User: The target is a GIY-YIG nuclease family protein from Paenibacillus.

Target sequence: MEQERVIGVYEVTNTKNGRVFVGSSSNMNGAWSRARFELGFGVHPNKELQSDWKTYGADAFEFQVADQLKLKDKLRHDYKDVLDLTGEGEAARKMRDLRKDAIKLEEKWLELLREQGKNVYNK

Starting antibody Fv, with heavy (HC) and light (LC) chains each numbered sequentially: VH: QVHLVQSGAEVKEPGSSVTVSCKASGGTFNNAFDSWVRQAPGQGLEWMGGIVAVFGVATSAQRFQGRVTFTADESTTTVYMDLSSLRSDDTAVYYCARGKLILPPRSAEATITGFDSWGQGTLVTVSS VL: EIVMTQSPATLSLSSGERATLSCRASRSVGTKLAWYQQKPGQAPRLLIYDASKRATGFSARFAGSGSGTEFTLTISSLQSEDSAIYYCQQETSSEGFTFGQGTKVEIK

Computed backbone of the complex, before any changes:
């Protein structure tokens, strides 16, 4: 009935040179849409990815979910909105902890790619 | 049908800051790109930047980078433009204008439609 | 940054005449070009989008054409209510949304 929120790690791959950007998101459903807007308007935080987006064009890039946090309980895709309605001190702390866990997973995934010799945009 | 209502006129001293609000009645922030366009007296239109509130992501024209900030409050469906370090040549009518963000499924391109909704304008006068 | 240049600056014509307004982009914008009409004391109104598509509420007398760097707005039979300033605007997201300087259309 309700879609589950996906929290985890994604890859944006430049298909022309094989270079990969690794990111994390606490709401994977919107991660690609946000990245497409950021890159299309020149406001993405990664300057090298931004430069290559301009050089190779948007259609040279592909998005993939790389990994997810395994959540003890299901979360709705609108989790933040629902918990905000409840006076949410505990909910906000839990969401921050999940974001921290997603960032740790991103760092581990990035290390894995570097060990495999992949060329990455991340520094 | 979205209706954009802006805050009232302001008179400011040089070196100060101004915040202009734009409330979107009868609509949501879904797929909205809310821009700011200014017009100095007797002059043309100048795009300043904008925000996609659902992403919390803003962009600005290069000449305003460092002086302008765009924010949104989803609970009130209101966007804000903050312009700092005001000078006399910042005297203008400031408009908010809404376009639609288009993310086609067959392309990674992000595009914005033409601005089909405009606020009434807010006169900001910068004087000594 | 993409510079939009409009010509002429002022177009003064009799009622019923055909008005032709030009807009040139410094680099190709494909068909990502809009036209706006602004009357004194009013906000601009979207008139044309995607170079040639007419916005709701405008007569078929208004037609947009062009692609790449060269664009034209035509008003086929000028009416008194068409007296306004017309702005072109490039709509490419990667380059922002720069406006031309405007063409004022006046009825003699």
């Amino acid at each position: 009935m309700e879609q589950e929120r996906v929290i985890g790690v994604y890859e944006v791959t430049n298909t022309k040179n094989g270079r990969v950007f690794v990111g994390s998101s606490s709401n994977m459903n919107g991660a690609w849409s946000r990245a497409r807007f950021e890159l299309g308007f020149g406001v993405h935080p990664n300057k090298e990815l931004q430069s290559d987006w301009k050089t190779y064009g948007a259609d040279a890039f592909e998005f993939q979910v790389a990994d997810q946090l395994k959540l003890k309980d299901k979360l709705r895709h609108d989790y933040k909105d629902v918990l905000d309605l409840t006076g949410e001190g505990e909910a906000a702390r839990k969401m921050r902890d999940l974001r921290k866990d997603a960032i740790k997973l991103e760092e581990k995934w990035l290390e894995l790619l570097r060990e495999q010799g992949k060329n990455v945009y991340n520094k | 049908q979205v209706h954009l209502v802006q805050s009232g006129a302001e008179v400011k001293e040089p070196g100060s800051s101004v915040t202009v609000s734009c409330k979107a009645s009868g609509g949501t922030f879904n797929n909205a790109f809310d821009s700011w366009v200014r017009q100095a007296p007797g002059q043309g239109l100048e795009w300043m930047g904008g925000i996609v509130a659902v992403f919390g992501v803003a962009t600005s024209a290069q000449r305003f980078q460092g002086r302008v900030t765009f924010t949104a409050d989803e609970s009130t469906t209101t966007v804000y433009m903050d312009l700092s370090s005001l000078r006399s040549d910042d005297t203008a009518v400031y408009y908010c204008a809404r376009g639609k963000l288009i993310l086609p499924p067959r392309s990674a391109e992000a595009t914005i439609t033409g601005f089909d909704s405009w606020g009434q304008g807010t006169l900001v006068t910068v004087s000594s | 940054e993409i510079v939009m240049t409009q010509s002429p600056a002022t177009l003064s014509l009799s009622s019923g005449e055909r008005a032709t307004l030009s807009c040139r982009a410094s680099r190709s914008v494909g068909t990502k070009l809009a036209w706006y009409q602004q009357k004194p004391g009013q906000a601009p109104r979207l008139l044309i989008y995607d170079a040639s598509k007419r916005a709701t509420g405008f007569s078929a007398r208004f037609a947009g054409s062009g692609s790449g760097t060269e664009f034209t707005l035509t008003i086929s039979s000028l009416q008194s209510e068409d007296s306004a300033i017309y702005y072109c605007q490039q709509e490419t997201s990667s380059e922002g949304f720069t406006f031309g300087q405007g063409t004022k259309v006046e009825i003699k």

Reply: Every structure and binding outcome here comes from calculation rather than experiment.

User: What happens with HC Phe55Tyr and HC Ala108Asn?

Reply: Computed binding goes down. In CDR-H2, Tyr55 still lies against target Ser33, Arg34 and Phe37. In CDR-H3, Asn108 hydrogen-bonds to target Trp53 and Ala58 but gives up alanine's backbone bonds to Arg36 and Asp59. The pose shifts, and either substitution could be responsible.

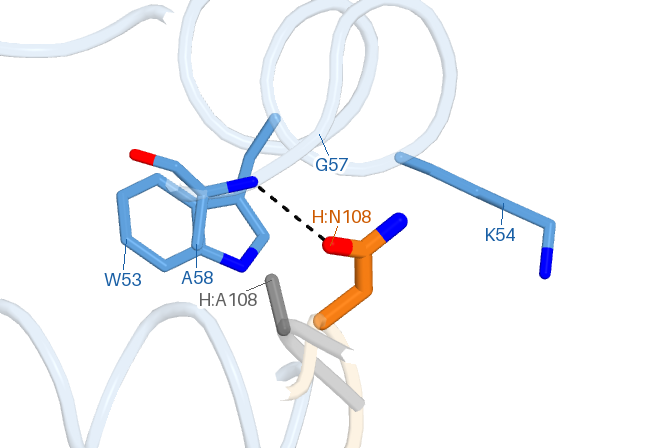
HC Ala108Asn near target Trp53, Gly57 and Ala58, with the old binder overlaid on the new pose (old side chain gray, new orange, target blue). Here and below, any dashes link polar atoms that lie close in one sampled model; the text goes by what most predictions agree on, which may be fewer bonds.

User: How about HC Val52Thr with LC Phe97Pro?

Reply: This variant scores below the reference, still the starting design. HC Val52 rests on target Phe37, whereas threonine only grazes Phe41. In CDR-L3, Pro97 loses phenylalanine's contact with target Phe41. The binder shifts, and poorer nonpolar cover for these two rings may be the cost.

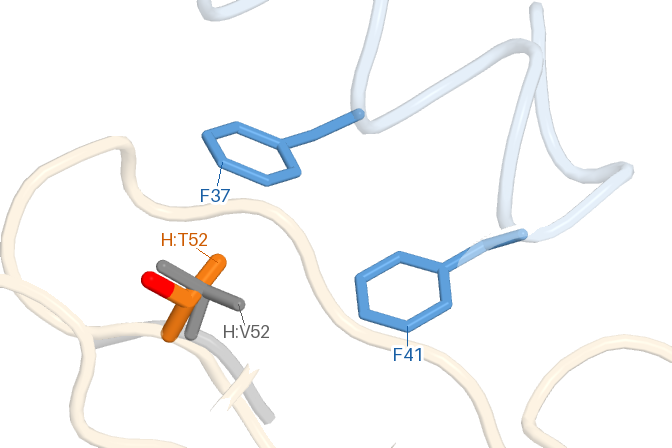
HC Val52Thr with target Phe37 and Phe41.

User: And HC Val52Arg with HC Glu109Met?

Reply: The calculation strongly disfavors the pair. No reliable pose emerges, so the new contacts are unknown. A long, charged arginine plausibly fits badly where valine meets target Phe37, but HC Glu109, whose backbone bonds to target Arg36, changes too.

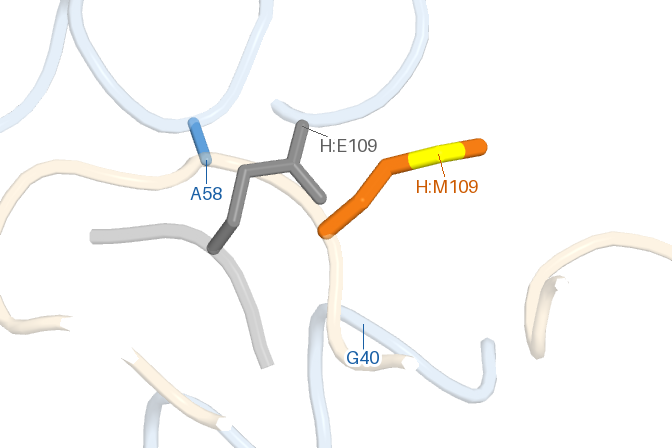
HC Glu109Met overlaid on the earlier design's pose, with target Gly40 and Ala58.

User: What about HC Val57Asp with LC Ser93Val?

Reply: Computed binding drops sharply, and the binder cannot be placed with confidence. In the reference, HC Val57 touches target Arg34, Phe37 and Glu38, while LC Ser93 touches Phe41. Aspartate may be repelled by Glu38, though the pair does not isolate that effect.

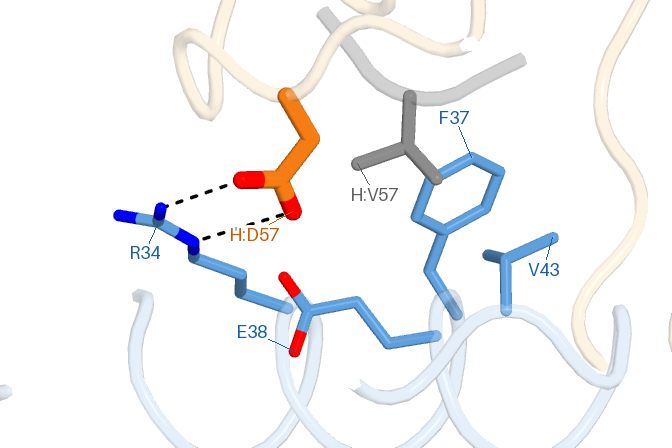
HC Val57Asp with target Arg34, Phe37, Glu38 and Val43.

User: What does LC Ser93Ala do alone?

Reply: It scores below the reference. Alanine still touches target Phe41, while HC Glu109 loses its backbone bond to target Arg36. Serine's hydroxyl may help organize this edge of the interface, but the contacts do not show how.

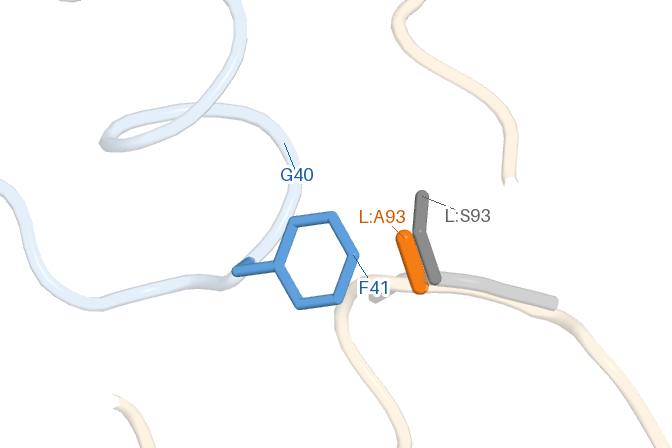
LC Ser93Ala with target Gly40 and Phe41.

User: How does HC Phe55His fare with HC Glu109Met?

Reply: The variant is disfavored by the calculation. His55 keeps phenylalanine's packing partners and adds hydrogen bonds to target Ser33 and Arg34. Met109 only brushes target Gly40, and the backbones of HC residues 108 and 109 both let go of target Arg36. The new bonds apparently do not make up for what is lost.

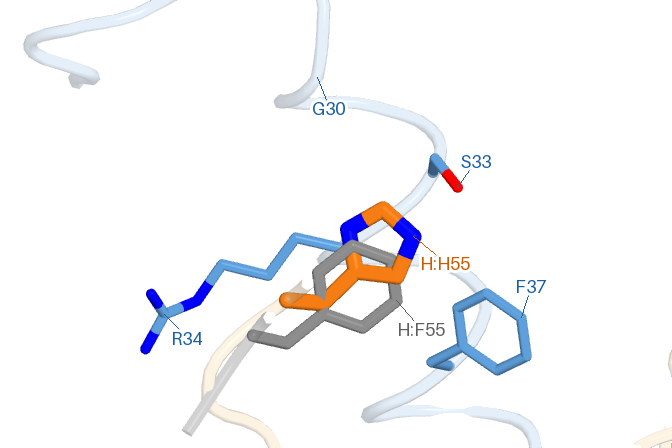
HC Phe55His with target Gly30, Ser33, Arg34 and Phe37.

User: What comes of HC Phe33Thr with LC Glu95Thr?

Reply: Computed binding falls, with no dependable pose to inspect. HC Phe33, in CDR-H1, spans target Phe37 and Phe41 in the reference, whereas LC Glu95 hardly reaches target Lys54. Losing the aromatic ring is the likelier cause, though neither substitution appears alone.

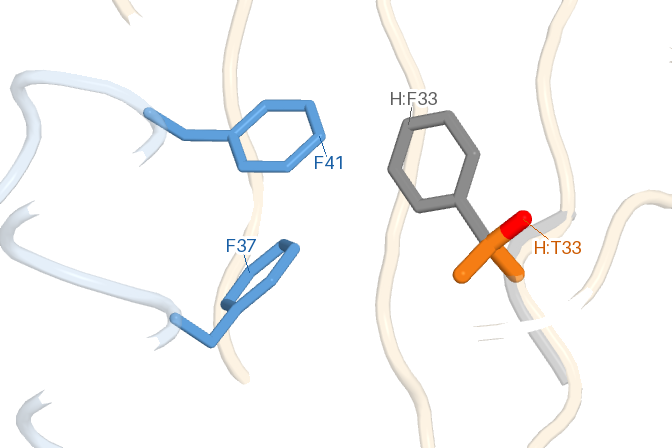
HC Phe33Thr overlaid on the earlier design's pose, with target Phe37 and Phe41.

User: And HC Thr59Val with LC Phe97Ile?

Reply: Computed binding is about unchanged, so the reference stays. HC Val59 extends threonine's contact with target Phe41 to Phe37 and Val43. However, LC Ile97 makes no consistent contact, and backbone bonds to target Arg36 and Gly40 disappear. The gains and losses may cancel.

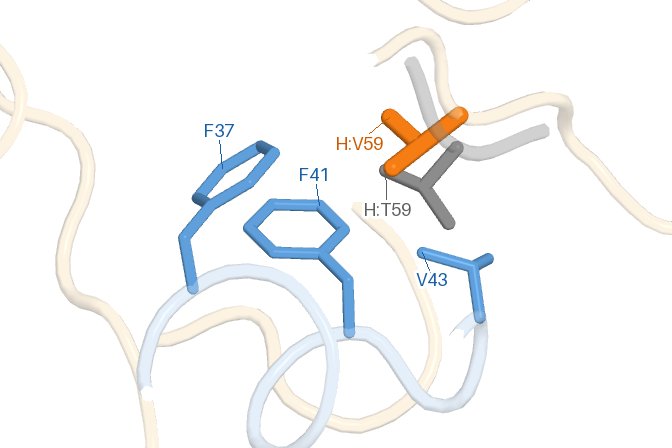
HC Thr59Val with target Phe37, Phe41 and Val43.

User: What about HC Ala110Met with LC Phe97Tyr?

Reply: The pair scores level with the reference and is not kept. HC Met110 trades alanine's contact with target Arg36 for Phe37, Gly40 and Phe41, and LC Tyr97 stays against Phe41. The larger side chains seem tolerated, but the backbones of HC Pro104 and Ala108 lose their bonds to target Arg36.

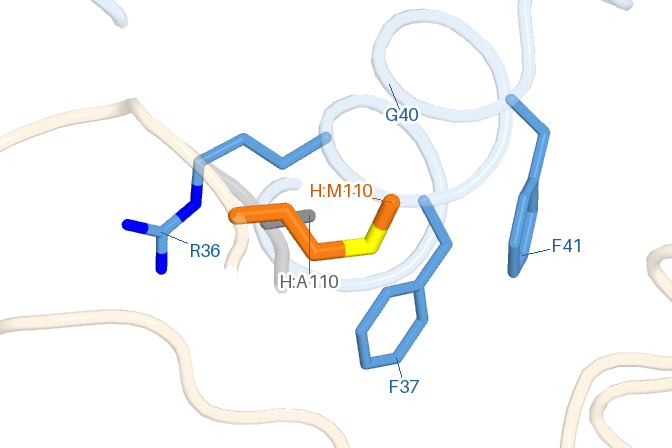
HC Ala110Met with target Arg36, Phe37, Gly40 and Phe41.

User: What does HC Ala108His do?

Reply: It makes little difference to computed binding, and alanine stays. Histidine retains contact with target Trp32, Ala58 and Asp59 and hydrogen-bonds to the backbones of Ala58 and Phe61. Contacts with target Trp53 and Arg36 go, as do hydrogen bonds from HC Ser107 and Glu109, suggesting an even exchange.

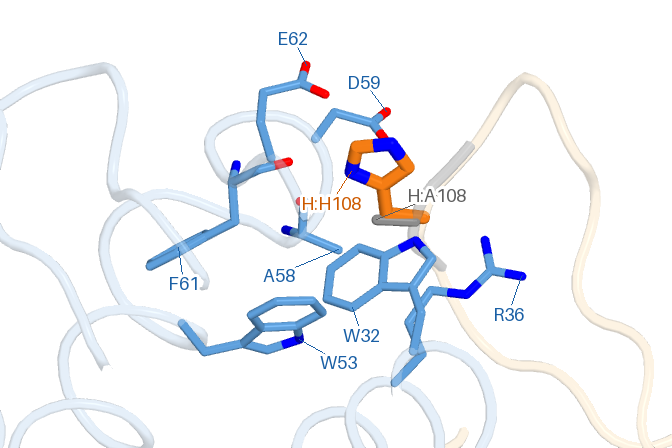
HC Ala108His with target Trp32, Arg36, Trp53, Ala58, Asp59, Phe61 and Glu62.

User: And HC Val57Glu?

Reply: This variant scores far below the reference and yields no trustworthy pose. Both acids tried here fare badly, and this one acts alone. A carboxylate probably suits neither the ring of target Phe37 nor the negative charge of Glu38, despite Arg34 nearby.

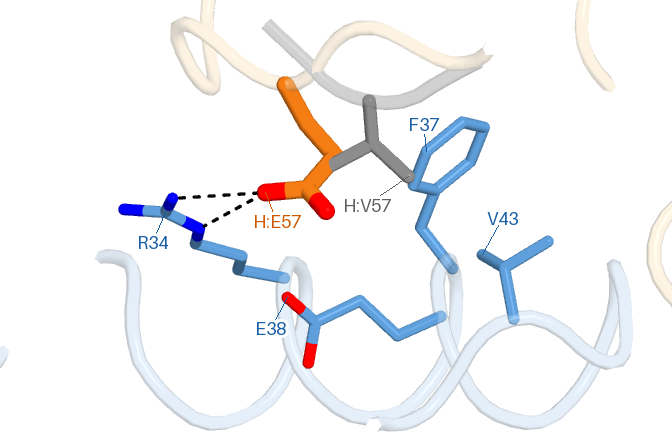
HC Val57Glu with target Arg34, Phe37, Glu38 and Val43.

User: What happens with HC Ala58Thr and HC Leu101Pro?

Reply: Computed binding goes up, and this variant becomes the reference. HC Thr58, like alanine, only skims target Val43, and HC Pro101 takes over leucine's contact with Phe37. The larger change is in the pose: HC Val52 moves from target Phe37 to Phe41, HC Leu103 reaches Phe37, and HC Arg106 forms a salt bridge with target Asp59. Proline may stiffen CDR-H3 in a useful shape, but the credit cannot be divided.

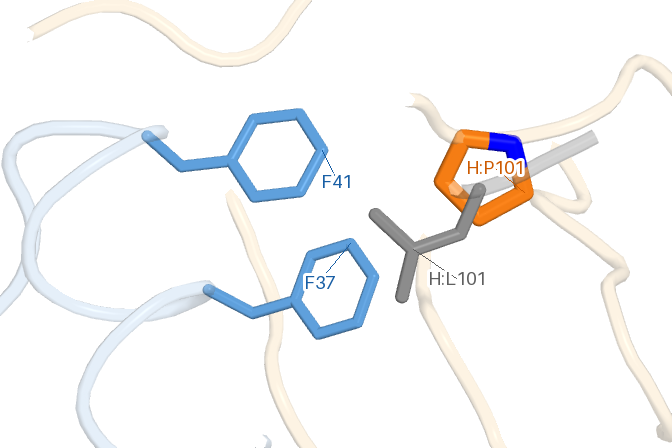
HC Leu101Pro with target Phe37 and Phe41.

User: What does LC Ser94Tyr do on that background?

Reply: The calculation favors it, and it joins HC Thr58 and Pro101 in the reference. After the pose shift, LC Ser94 has no stable target contact. Tyrosine lies against target Gly40, Phe41, Gly42 and Lys54 and hydrogen-bonds to the backbone of Leu39. The glycines probably leave room for a flat ring to approach the end of this helix. HC Val52 also regains target Phe37, and HC Arg106 adds a backbone bond to target Ala58.

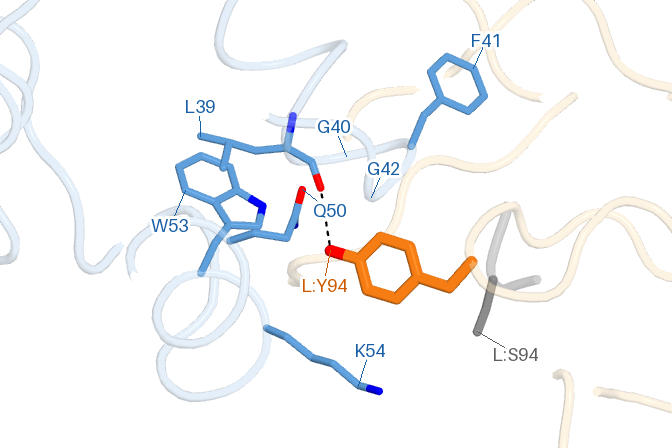
LC Ser94Tyr with target Leu39, Gly40, Phe41, Gly42, Gln50, Trp53 and Lys54.

User: And HC Phe55Glu with HC Ala108Asp?

Reply: Computed binding goes down steeply. Glu55 gains a hydrogen bond to target Ser33 but loses phenylalanine's packing against Gly30, Ser33 and Arg34. Asp108 holds on to target Trp53 but loses Lys54, and HC Arg106 drops its bond to target Ala58. Reduced packing and the cost of burying charges could both contribute.

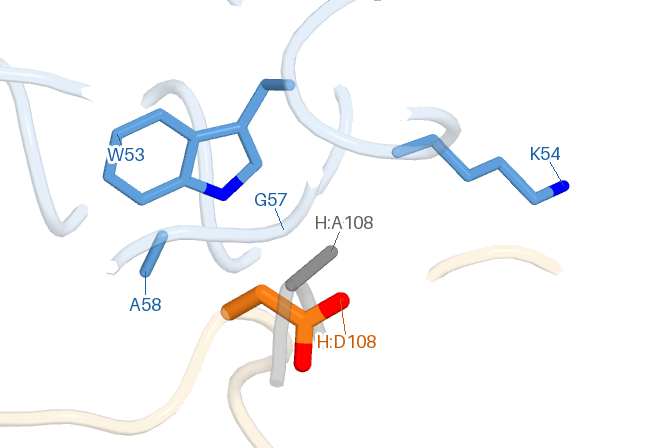
HC Ala108Asp with target Trp53, Lys54, Gly57 and Ala58.

User: Which design is best overall?

Reply: The one carrying HC Ala58Thr, HC Leu101Pro and LC Ser94Tyr. Its computed binding is far above the start, and its interface is confidently predicted.

Final sequence: VH: QVHLVQSGAEVKEPGSSVTVSCKASGGTFNNAFDSWVRQAPGQGLEWMGGIVAVFGVTTSAQRFQGRVTFTADESTTTVYMDLSSLRSDDTAVYYCARGKPILPPRSAEATITGFDSWGQGTLVTVSS VL: EIVMTQSPATLSLSSGERATLSCRASRSVGTKLAWYQQKPGQAPRLLIYDASKRATGFSARFAGSGSGTEFTLTISSLQSEDSAIYYCQQETSYEGFTFGQGTKVEIK

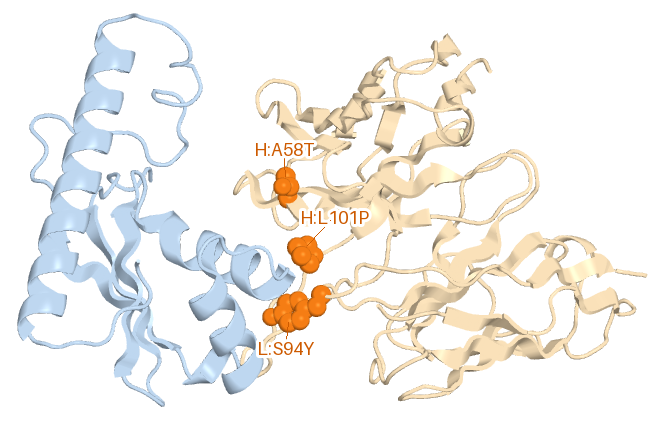
The final complex, with the target pale blue, the binder pale orange and side chains that differ from the start as orange spheres.

User: What does this target want from a binder?

Reply: The predictions favor nonpolar cover for target Phe37 and Phe41. HC Val52, Phe55, Val57, Pro101 and Leu103 surround the first, while HC Phe33, Val52, Ala110 and LC Phe97 meet the second. They also favor tyrosine at LC 94, for packing and a hydrogen bond at the helix end, and serine over alanine at LC 93, where it bonds to the backbone of target Gly40 in the final model. At the edge, positively charged HC Arg106 pairs with target Asp59. HC Ala108 suffices against target Trp53 and Lys54, and histidine there offers no gain in the starting design.

The clearest thing to avoid is an acid at HC 57. Variants with more polar residues at HC 33, 52 or 55, or aspartate at HC 108, are also disfavored, although each includes a second substitution. Extra hydrogen bonds alone do not reliably raise computed binding when existing contacts are lost.